Student: A phenylalanine on a helix of the thiosulfate sulfurtransferase GlpE sits at the heart of the site this antibody Fv is designed against.

The target sequence: METFTEITPEQAFELVENEGGTLCDIRDARRYAYSHAQEAFHLTNESYGHLLDEVDYDEPLIIMCYHGVSSRNTAQFLVEQGFEQVYSVKGGFDGWVHAGLPIETAY

The starting binder: VH: EVQLVESGGGLVKPGGSLRLSCAASGFTFSLFLLNWVRQAPGKGLEWVGRILIQKNGGPTDYAAPVKGRFTISRDDSKNTLYLQMNSLKSEDTAVYYCTTLFLPNFGLELTYYWGQGTLVTVSS VL: QSVLTQPPSVSGAPGQRVTISCTGSSSNIGAAPWVYWYQQLPGTAPKLIIYGNSKRPSGVPDRFSASKSGPSASLAITGLQAEDEADYYCQSYDSSLSSALVFGTGTKVTVL

In silico complex, binder last:
Amino acid sequence: METFTEITPEQAFELVENEGGTLCDIRDARRYAYSHAQEAFHLTNESYGHLLDEVDYDEPLIIMCYHGVSSRNTAQFLVEQGFEQVYSVKGGFDGWVHAGLPIETAY
Amino acid sequence: EVQLVESGGGLVKPGGSLRLSCAASGFTFSLFLLNWVRQAPGKGLEWVGRILIQKNGGPTDYAAPVKGRFTISRDDSKNTLYLQMNSLKSEDTAVYYCTTLFLPNFGLELTYYWGQGTLVTVSS
Amino acid sequence: QSVLTQPPSVSGAPGQRVTISCTGSSSNIGAAPWVYWYQQLPGTAPKLIIYGNSKRPSGVPDRFSASKSGPSASLAITGLQAEDEADYYCQSYDSSLSSALVFGTGTKVTVL
């Protein structure tokens, strides 16, 4: 049985930069629009089909919420859909910011 | 509202064939894998098989007792899952359910949606 | 075919606590997959009451709780009520069977 792996924000950044990983942000639209990790894909019910068009089952998927708790549900869902490399970011976007990693803002 | 509705059950003789359908609504059917699960009268739940999404070739997996006799397929244009059952045996008598794991509004709670079931009776 | 072992029945008086064990193996519960729990009332489809080893969907009373340890899981019902009389199933995945769903043998809860 595949399972997801919990990783630090720094490890998530490395996967995105060096391994072709896709960083998915599951926070609500207002929080995402205000600020999010650089290049993060906003994963919603409406965008999930687009994610499936762009990511194959053997490519890394990295799931981020705000604090690293709810992203585990999404990570487990994706594992059960057949994705082979699924990660959840410890500390979420809050942890990402505290690690000093790149962000995008609406302003 | 998510709904799964099974149909096509009935009485069939051993060695016969039957095709079950599961009509889905309330979600984007083509984006989710689906399972068939059965329950013999007075017995527990037993996984029958599953089908993944068509974008990945629609791979299927089957429980050992049904492998080679049952075929799962899906028609995403009709939002319908199928179970073709051939070479039926008395031990295939059961209520057949379709079910899918669903995550409403990503990050919220997971749930399994189940249909009401359709009864298949294999008897001479 | 792999199966998760549950006691066939448990019983308790109203207000009491009952527990249901679910014993699997290193290829299913022990391989760190999530354990799900279902309640099945007579003549109805199963209803999910626990996901993620211990989490409750909205609308499931907090008197239902669950845990997982190694290859085993447990469901507890506290403050037992008449409407809790049902069959209960655990469910996991089994990596030795191409990640097939594996259900427990089922436990009938009787309210005395």

What surrounds it?

Tutor: The structures and binding effects here are all computed, not observed. HC and LC mark the binder's heavy and light chains, each numbered sequentially. Your phenylalanine is target Phe77, which meets HC Phe32 and several hydrophobic CDR-H3 residues. HC CDR-H2 lies against target Leu52 and Tyr57, while LC residues reach target Asn73 and Glu80.

Student: The first round swaps HC Gly107 to Gln in CDR-H3, where the glycine backbone hydrogen-bonds to target Thr74. Is binding lost?

Tutor: No, it's predicted to be preserved. Glutamine only grazes the target, and the HC Phe106 backbone takes over that bond, which may compensate. The starting design remains the parent, the best so far, on which each swap is made.

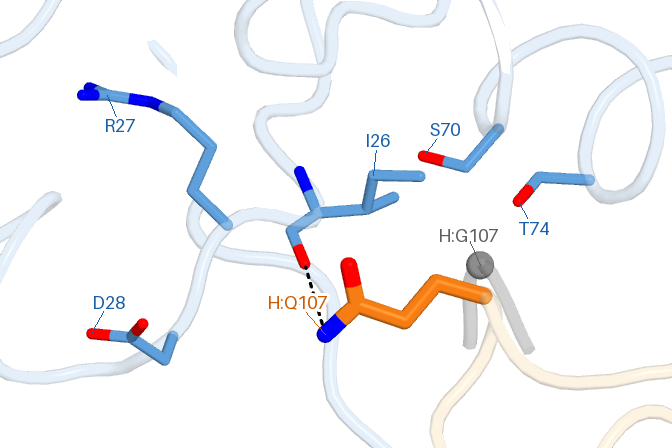
HC Gly107 to Gln near target Ile26, Asp28 and Thr74, with the old residue gray, the new orange and the target blue. The close-ups each come from a single predicted structure, whose polar contacts are dashed; a bond that most other predictions lack is treated as absent in the text.

Student: LC Tyr36 in CDR-L1 rests against target Glu80 and hydrogen-bonds to it. Does LC Tyr36 to Thr improve or worsen binding?

Tutor: It worsens predicted binding. Threonine is probably too short to reach the glutamate, and LC Tyr93 loses its hold there too. New contacts with target Thr3 and Phe4 apparently don't make up for it.

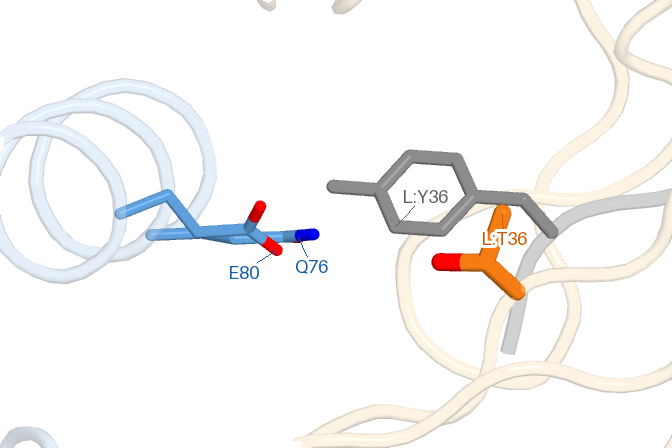
LC Tyr36 to Thr, with target Gln76 and Glu80.

Student: Next come HC Leu33 to Val, HC Phe106 to Leu and LC Ser99 to Gly together. The leucine holds target Gln81, the phenylalanine nestles among target Leu43, Thr44, Asn45, Tyr48, Thr74 and Phe77, and the serine brushes target Glu2. Does the binder become less sticky?

Tutor: No, it's modelled as about equally sticky, so the parent stays. Valine keeps the Gln81 contacts, the new leucine retains only Leu43 and Thr44, and glycine makes no lasting contact. The thinner packing doesn't explain the unchanged result.

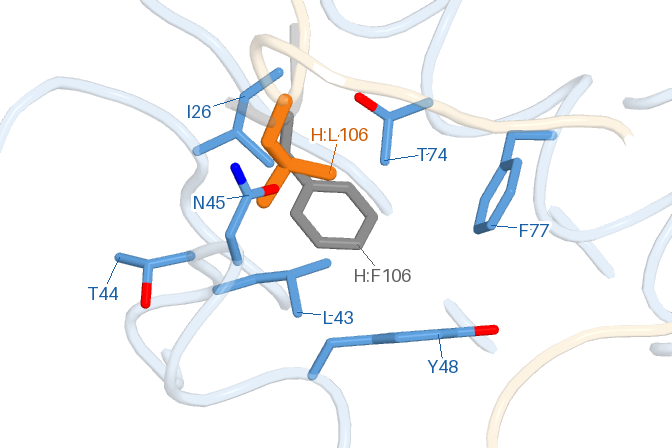
HC Phe106 to Leu among target Leu43, Thr44, Tyr48 and Phe77.

Student: HC Asn105 in CDR-H3 hydrogen-bonds to target Asn45 through backbone and side chain. Would you keep HC Asn105 to Ser or drop it?

Tutor: Either way; predicted binding hardly shifts, and it isn't carried forward. Serine only skims Asn45, but the HC Pro104 backbone bonds to it instead, so the loop seems to have alternatives.

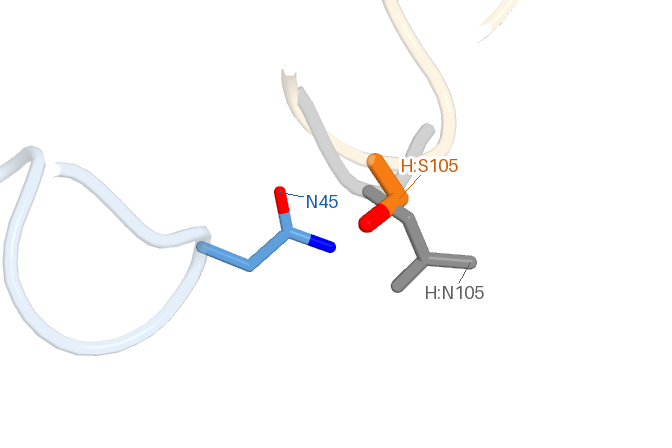
HC Asn105 to Ser beside target Asn45.

Student: Now take HC Lys55 to Tyr, HC Leu108 to Tyr and LC Pro33 to Tyr. The lysine lies against target Leu52 and Asp53, the leucine backbone bonds to target Asn73, and the proline has no settled partner. Should this variant bind worse than the parent?

Tutor: Yes, it's expected to bind worse. HC Tyr55 keeps Leu52 but loses Asp53, HC Tyr108 keeps the backbone bond, and LC Tyr33 reaches target Glu2 and Thr3. LC packing against target Asn73 and Glu80 loosens. Removing a positive charge near aspartate may hurt, but no swap can be blamed alone.

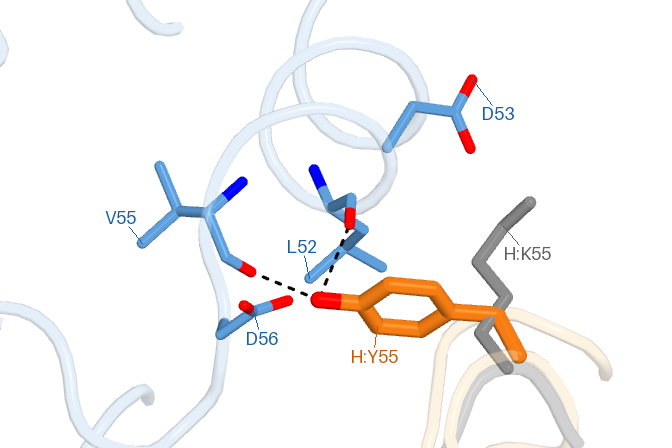
HC Lys55 to Tyr, with target Leu52, Asp53 and Asp56.

Student: Would HC Gly107 to Glu, HC Glu109 to Arg and LC Lys55 to Arg together mature affinity? The glycine bonds to target Thr74, while the glutamate grazes target Asn73 and the lysine hydrogen-bonds to it.

Tutor: No, predicted affinity erodes sharply. No reliable arrangement of the complex emerges, so contacts can't explain it. Glutamine is tolerated at HC position 107, which makes a negative charge near target Asp28 a suspect, but either arginine could contribute.

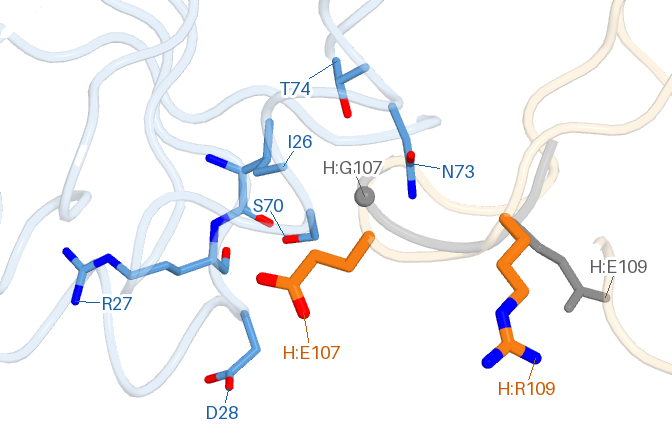
HC Gly107 to Glu and HC Glu109 to Arg, with target Asp28, Asn73 and Thr74.

Student: LC Tyr51, a framework residue, only brushes target Asn73. Is binding lost with LC Tyr51 to Leu?

Tutor: Yes, computed binding declines. Leucine has no stable contact with the target, and LC Tyr36 lets go of target Glu80. The original ring may help position the residues that make direct contact.

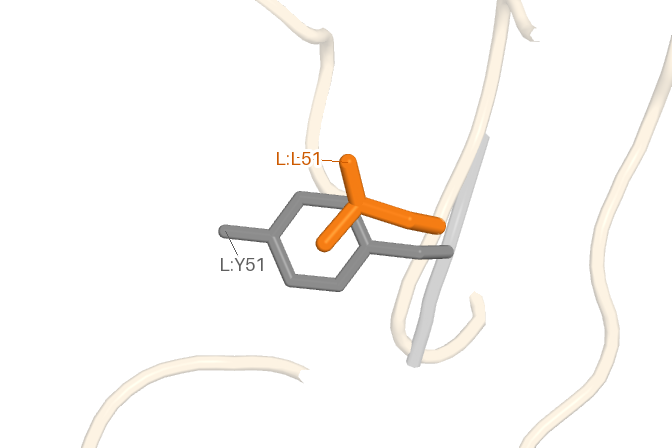
LC Tyr51 to Leu, with the old binder laid onto the new pose.

Student: HC Leu110 in CDR-H3 leans on target Phe77. Does HC Leu110 to Ile improve or worsen binding?

Tutor: Neither; it looks neutral in the prediction, and the parent stays. Isoleucine meets the same ring, presumably offering similar hydrophobic bulk.

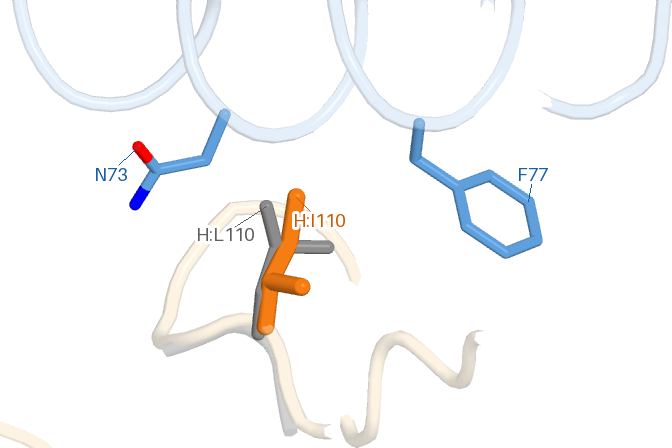
HC Leu110 to Ile, with target Asn73 and Phe77.

Student: Nearby, HC Tyr112 just reaches target Glu80. With HC Tyr112 to Phe, is the binder less sticky?

Tutor: No, it's predicted to be about as sticky. The faint contact disappears with the hydroxyl, suggesting it adds little in this parent. Tyrosine stays.

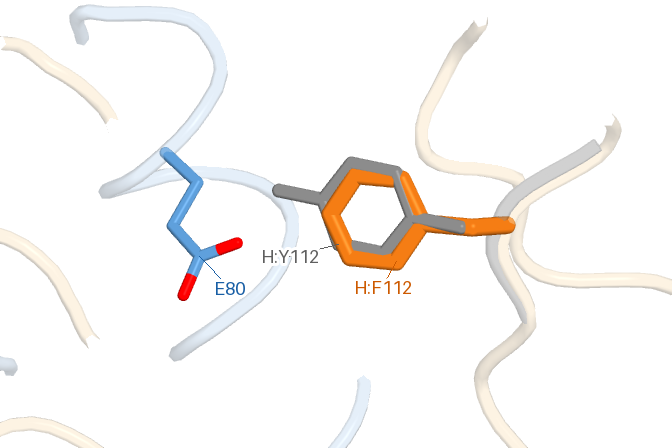
HC Tyr112 to Phe near target Glu80.

Student: Back to the glycine that bonds to target Thr74: would you keep HC Gly107 to Asn?

Tutor: Either way; modelled binding stays level, so glycine remains. Asparagine settles against target Ile26 and the HC Phe106 backbone picks up Thr74, while HC Leu108 loses its bond to target Asn73. Gains and losses may cancel.

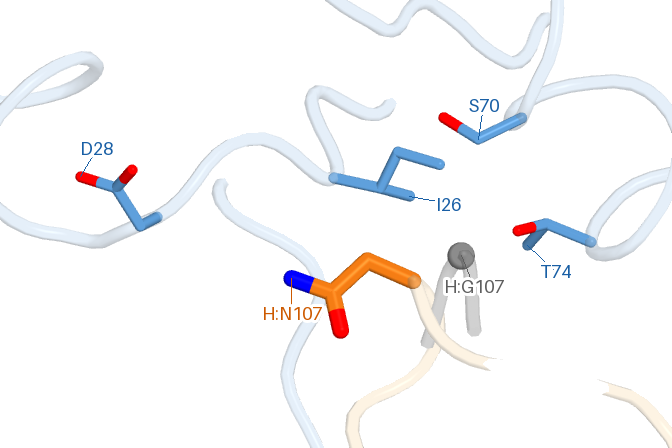
HC Gly107 to Asn, with target Ile26 and Thr74.

Student: HC Leu52 in CDR-H2 sits against target Tyr57. Should HC Leu52 to Lys bind worse than the parent?

Tutor: No, it's predicted to bind better, and it becomes the parent. Lysine also lies against Tyr57, so that contact doesn't explain the gain. Its long chain may preserve the packing while its charge suits this acidic target.

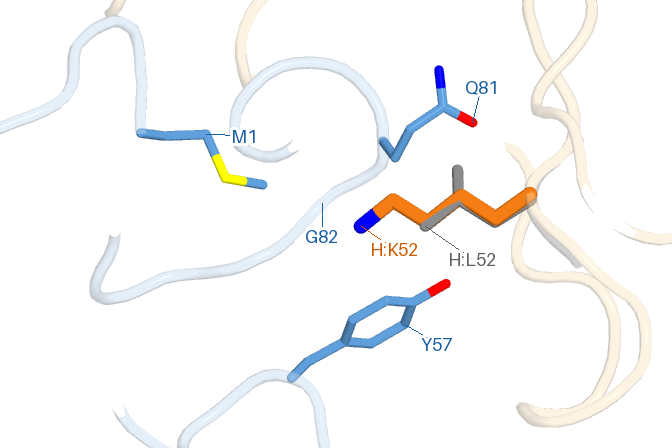
HC Leu52 to Lys, with target Tyr57, Gln81 and Gly82.

Student: In this parent, LC Ser99 in CDR-L3 touches target Glu2 and hydrogen-bonds to it. Would LC Ser99 to Asn mature affinity?

Tutor: No, computed affinity stays flat, and serine is retained. Asparagine scarcely reaches Glu2, but LC Ser95 gains a hydrogen bond to it, perhaps offsetting the loss.

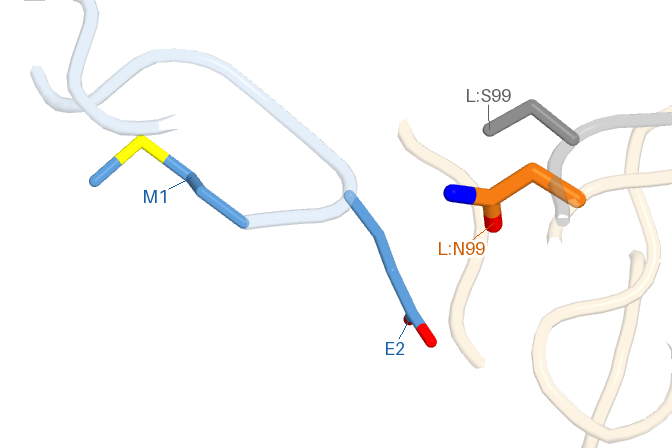
LC Ser99 to Asn beside target Met1 and Glu2.

Student: In the same loop, LC Tyr93 presses against target Glu80 and hydrogen-bonds to it. Is binding lost with LC Tyr93 to Leu?

Tutor: No, the prediction is a gain, making this the new parent. Leucine gives up the hydrogen bond but stays against Glu80 and also meets target Glu2. A better fit may outweigh a bond to a carboxylate that LC Tyr36 can already serve.

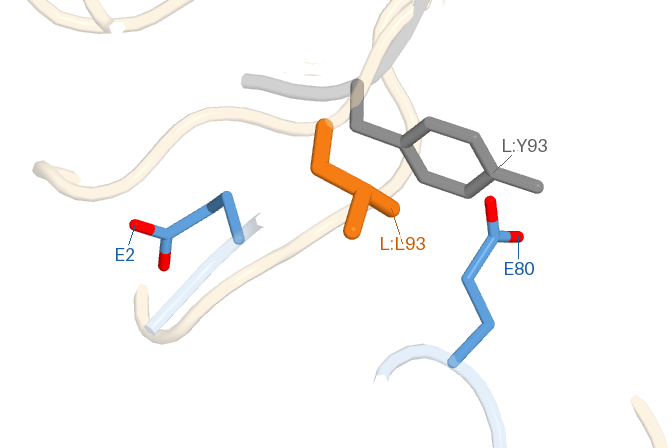
LC Tyr93 to Leu, with target Glu2 and Glu80.

Student: Next are HC Asn56 to Lys, HC Phe106 to Met and HC Leu108 to Gly. The asparagine now rests on target Tyr57, the phenylalanine fills the patch around target Leu43, Tyr48 and Phe77, and the leucine backbone bonds to target Asn73. Does the combination improve or worsen binding?

Tutor: It improves predicted binding, and all three enter the parent. Lysine keeps Tyr57, forms a salt bridge with target Asp56 and hydrogen-bonds to the backbones of target Leu52 and Val55. Methionine fits against target Ile26, Leu43, Thr44 and Tyr48. Its backbone and that of HC Pro104 bond to target Asn45, replacing HC Asn105. Glycine keeps the Asn73 bond, which needs no side chain. Charge pairing and flexible packing are plausible reasons, but no swap is tested alone.

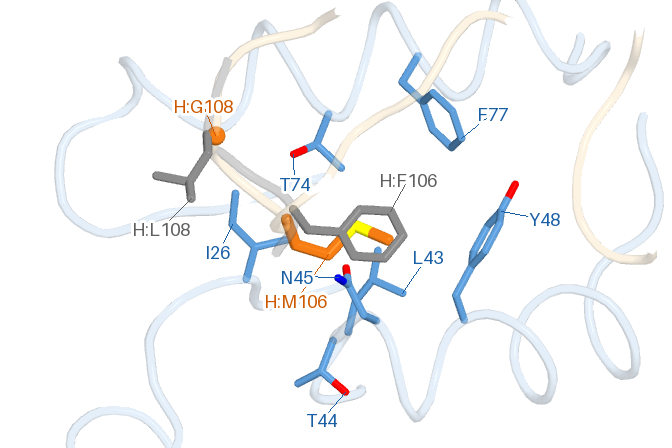
HC Phe106 to Met and HC Leu108 to Gly, with target Ile26, Leu43, Asn45 and Tyr48.

Student: HC Leu101 in CDR-H3 touches target Phe77 and Glu80. With HC Leu101 to Lys, does the binder become less sticky?

Tutor: Yes, less sticky in the prediction, so leucine stays. Lysine forms a salt bridge with Glu80 but leaves Phe77, and HC Lys55 loses its packing against target Asp53. Covering the aromatic ring probably matters more here than pairing charges.

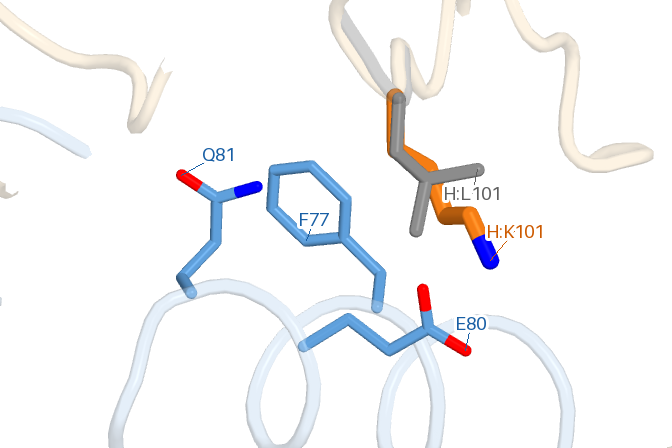
HC Leu101 to Lys, with target Phe77, Glu80 and Gln81.

Student: Which design comes out best overall?

Tutor: The one combining HC Leu52 to Lys, HC Asn56 to Lys, HC Phe106 to Met, HC Leu108 to Gly and LC Tyr93 to Leu. It is predicted to bind far better than the start, with a confidently modelled interface.

Its sequence: VH: EVQLVESGGGLVKPGGSLRLSCAASGFTFSLFLLNWVRQAPGKGLEWVGRIKIQKKGGPTDYAAPVKGRFTISRDDSKNTLYLQMNSLKSEDTAVYYCTTLFLPNMGGELTYYWGQGTLVTVSS VL: QSVLTQPPSVSGAPGQRVTISCTGSSSNIGAAPWVYWYQQLPGTAPKLIIYGNSKRPSGVPDRFSASKSGPSASLAITGLQAEDEADYYCQSLDSSLSSALVFGTGTKVTVL

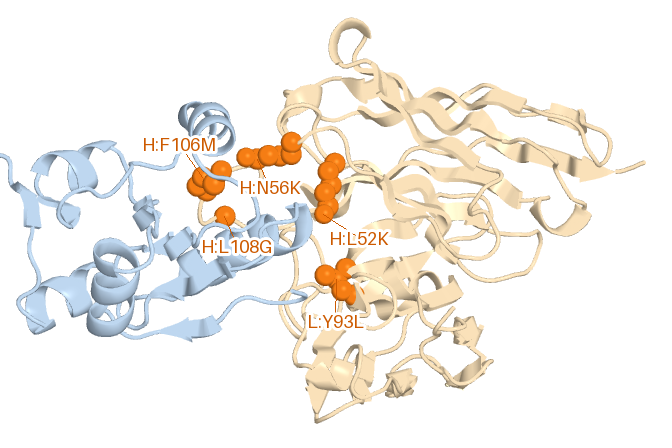
The whole final complex, with the target pale blue, the binder pale orange and the side chains that differ from the start as orange spheres.

Student: So what does this target want from a binder?

Tutor: The predictions favor hydrophobic cover over target Phe77, from HC Phe32, Leu101, Leu103 and Leu110, with isoleucine tolerated at the last. HC position 106 offers a hydrophobic side chain to the patch around target Leu43, while the CDR-H3 backbone bonds to target Asn45, Asn73 and Thr74. HC Leu31 covers target Tyr48, and HC Leu33 holds target Gln81.

They also favor lysines in HC CDR-H2, facing target Asp53, Asp56 and Tyr57. At target Glu80, they prefer a hydrogen bond from LC Tyr36 with leucine alongside at LC position 93. They argue against shrinking LC Tyr36 or LC Tyr51, against the combined charged swaps around target Asn73 and Thr74, and against trading cover of target Phe77 for a salt bridge.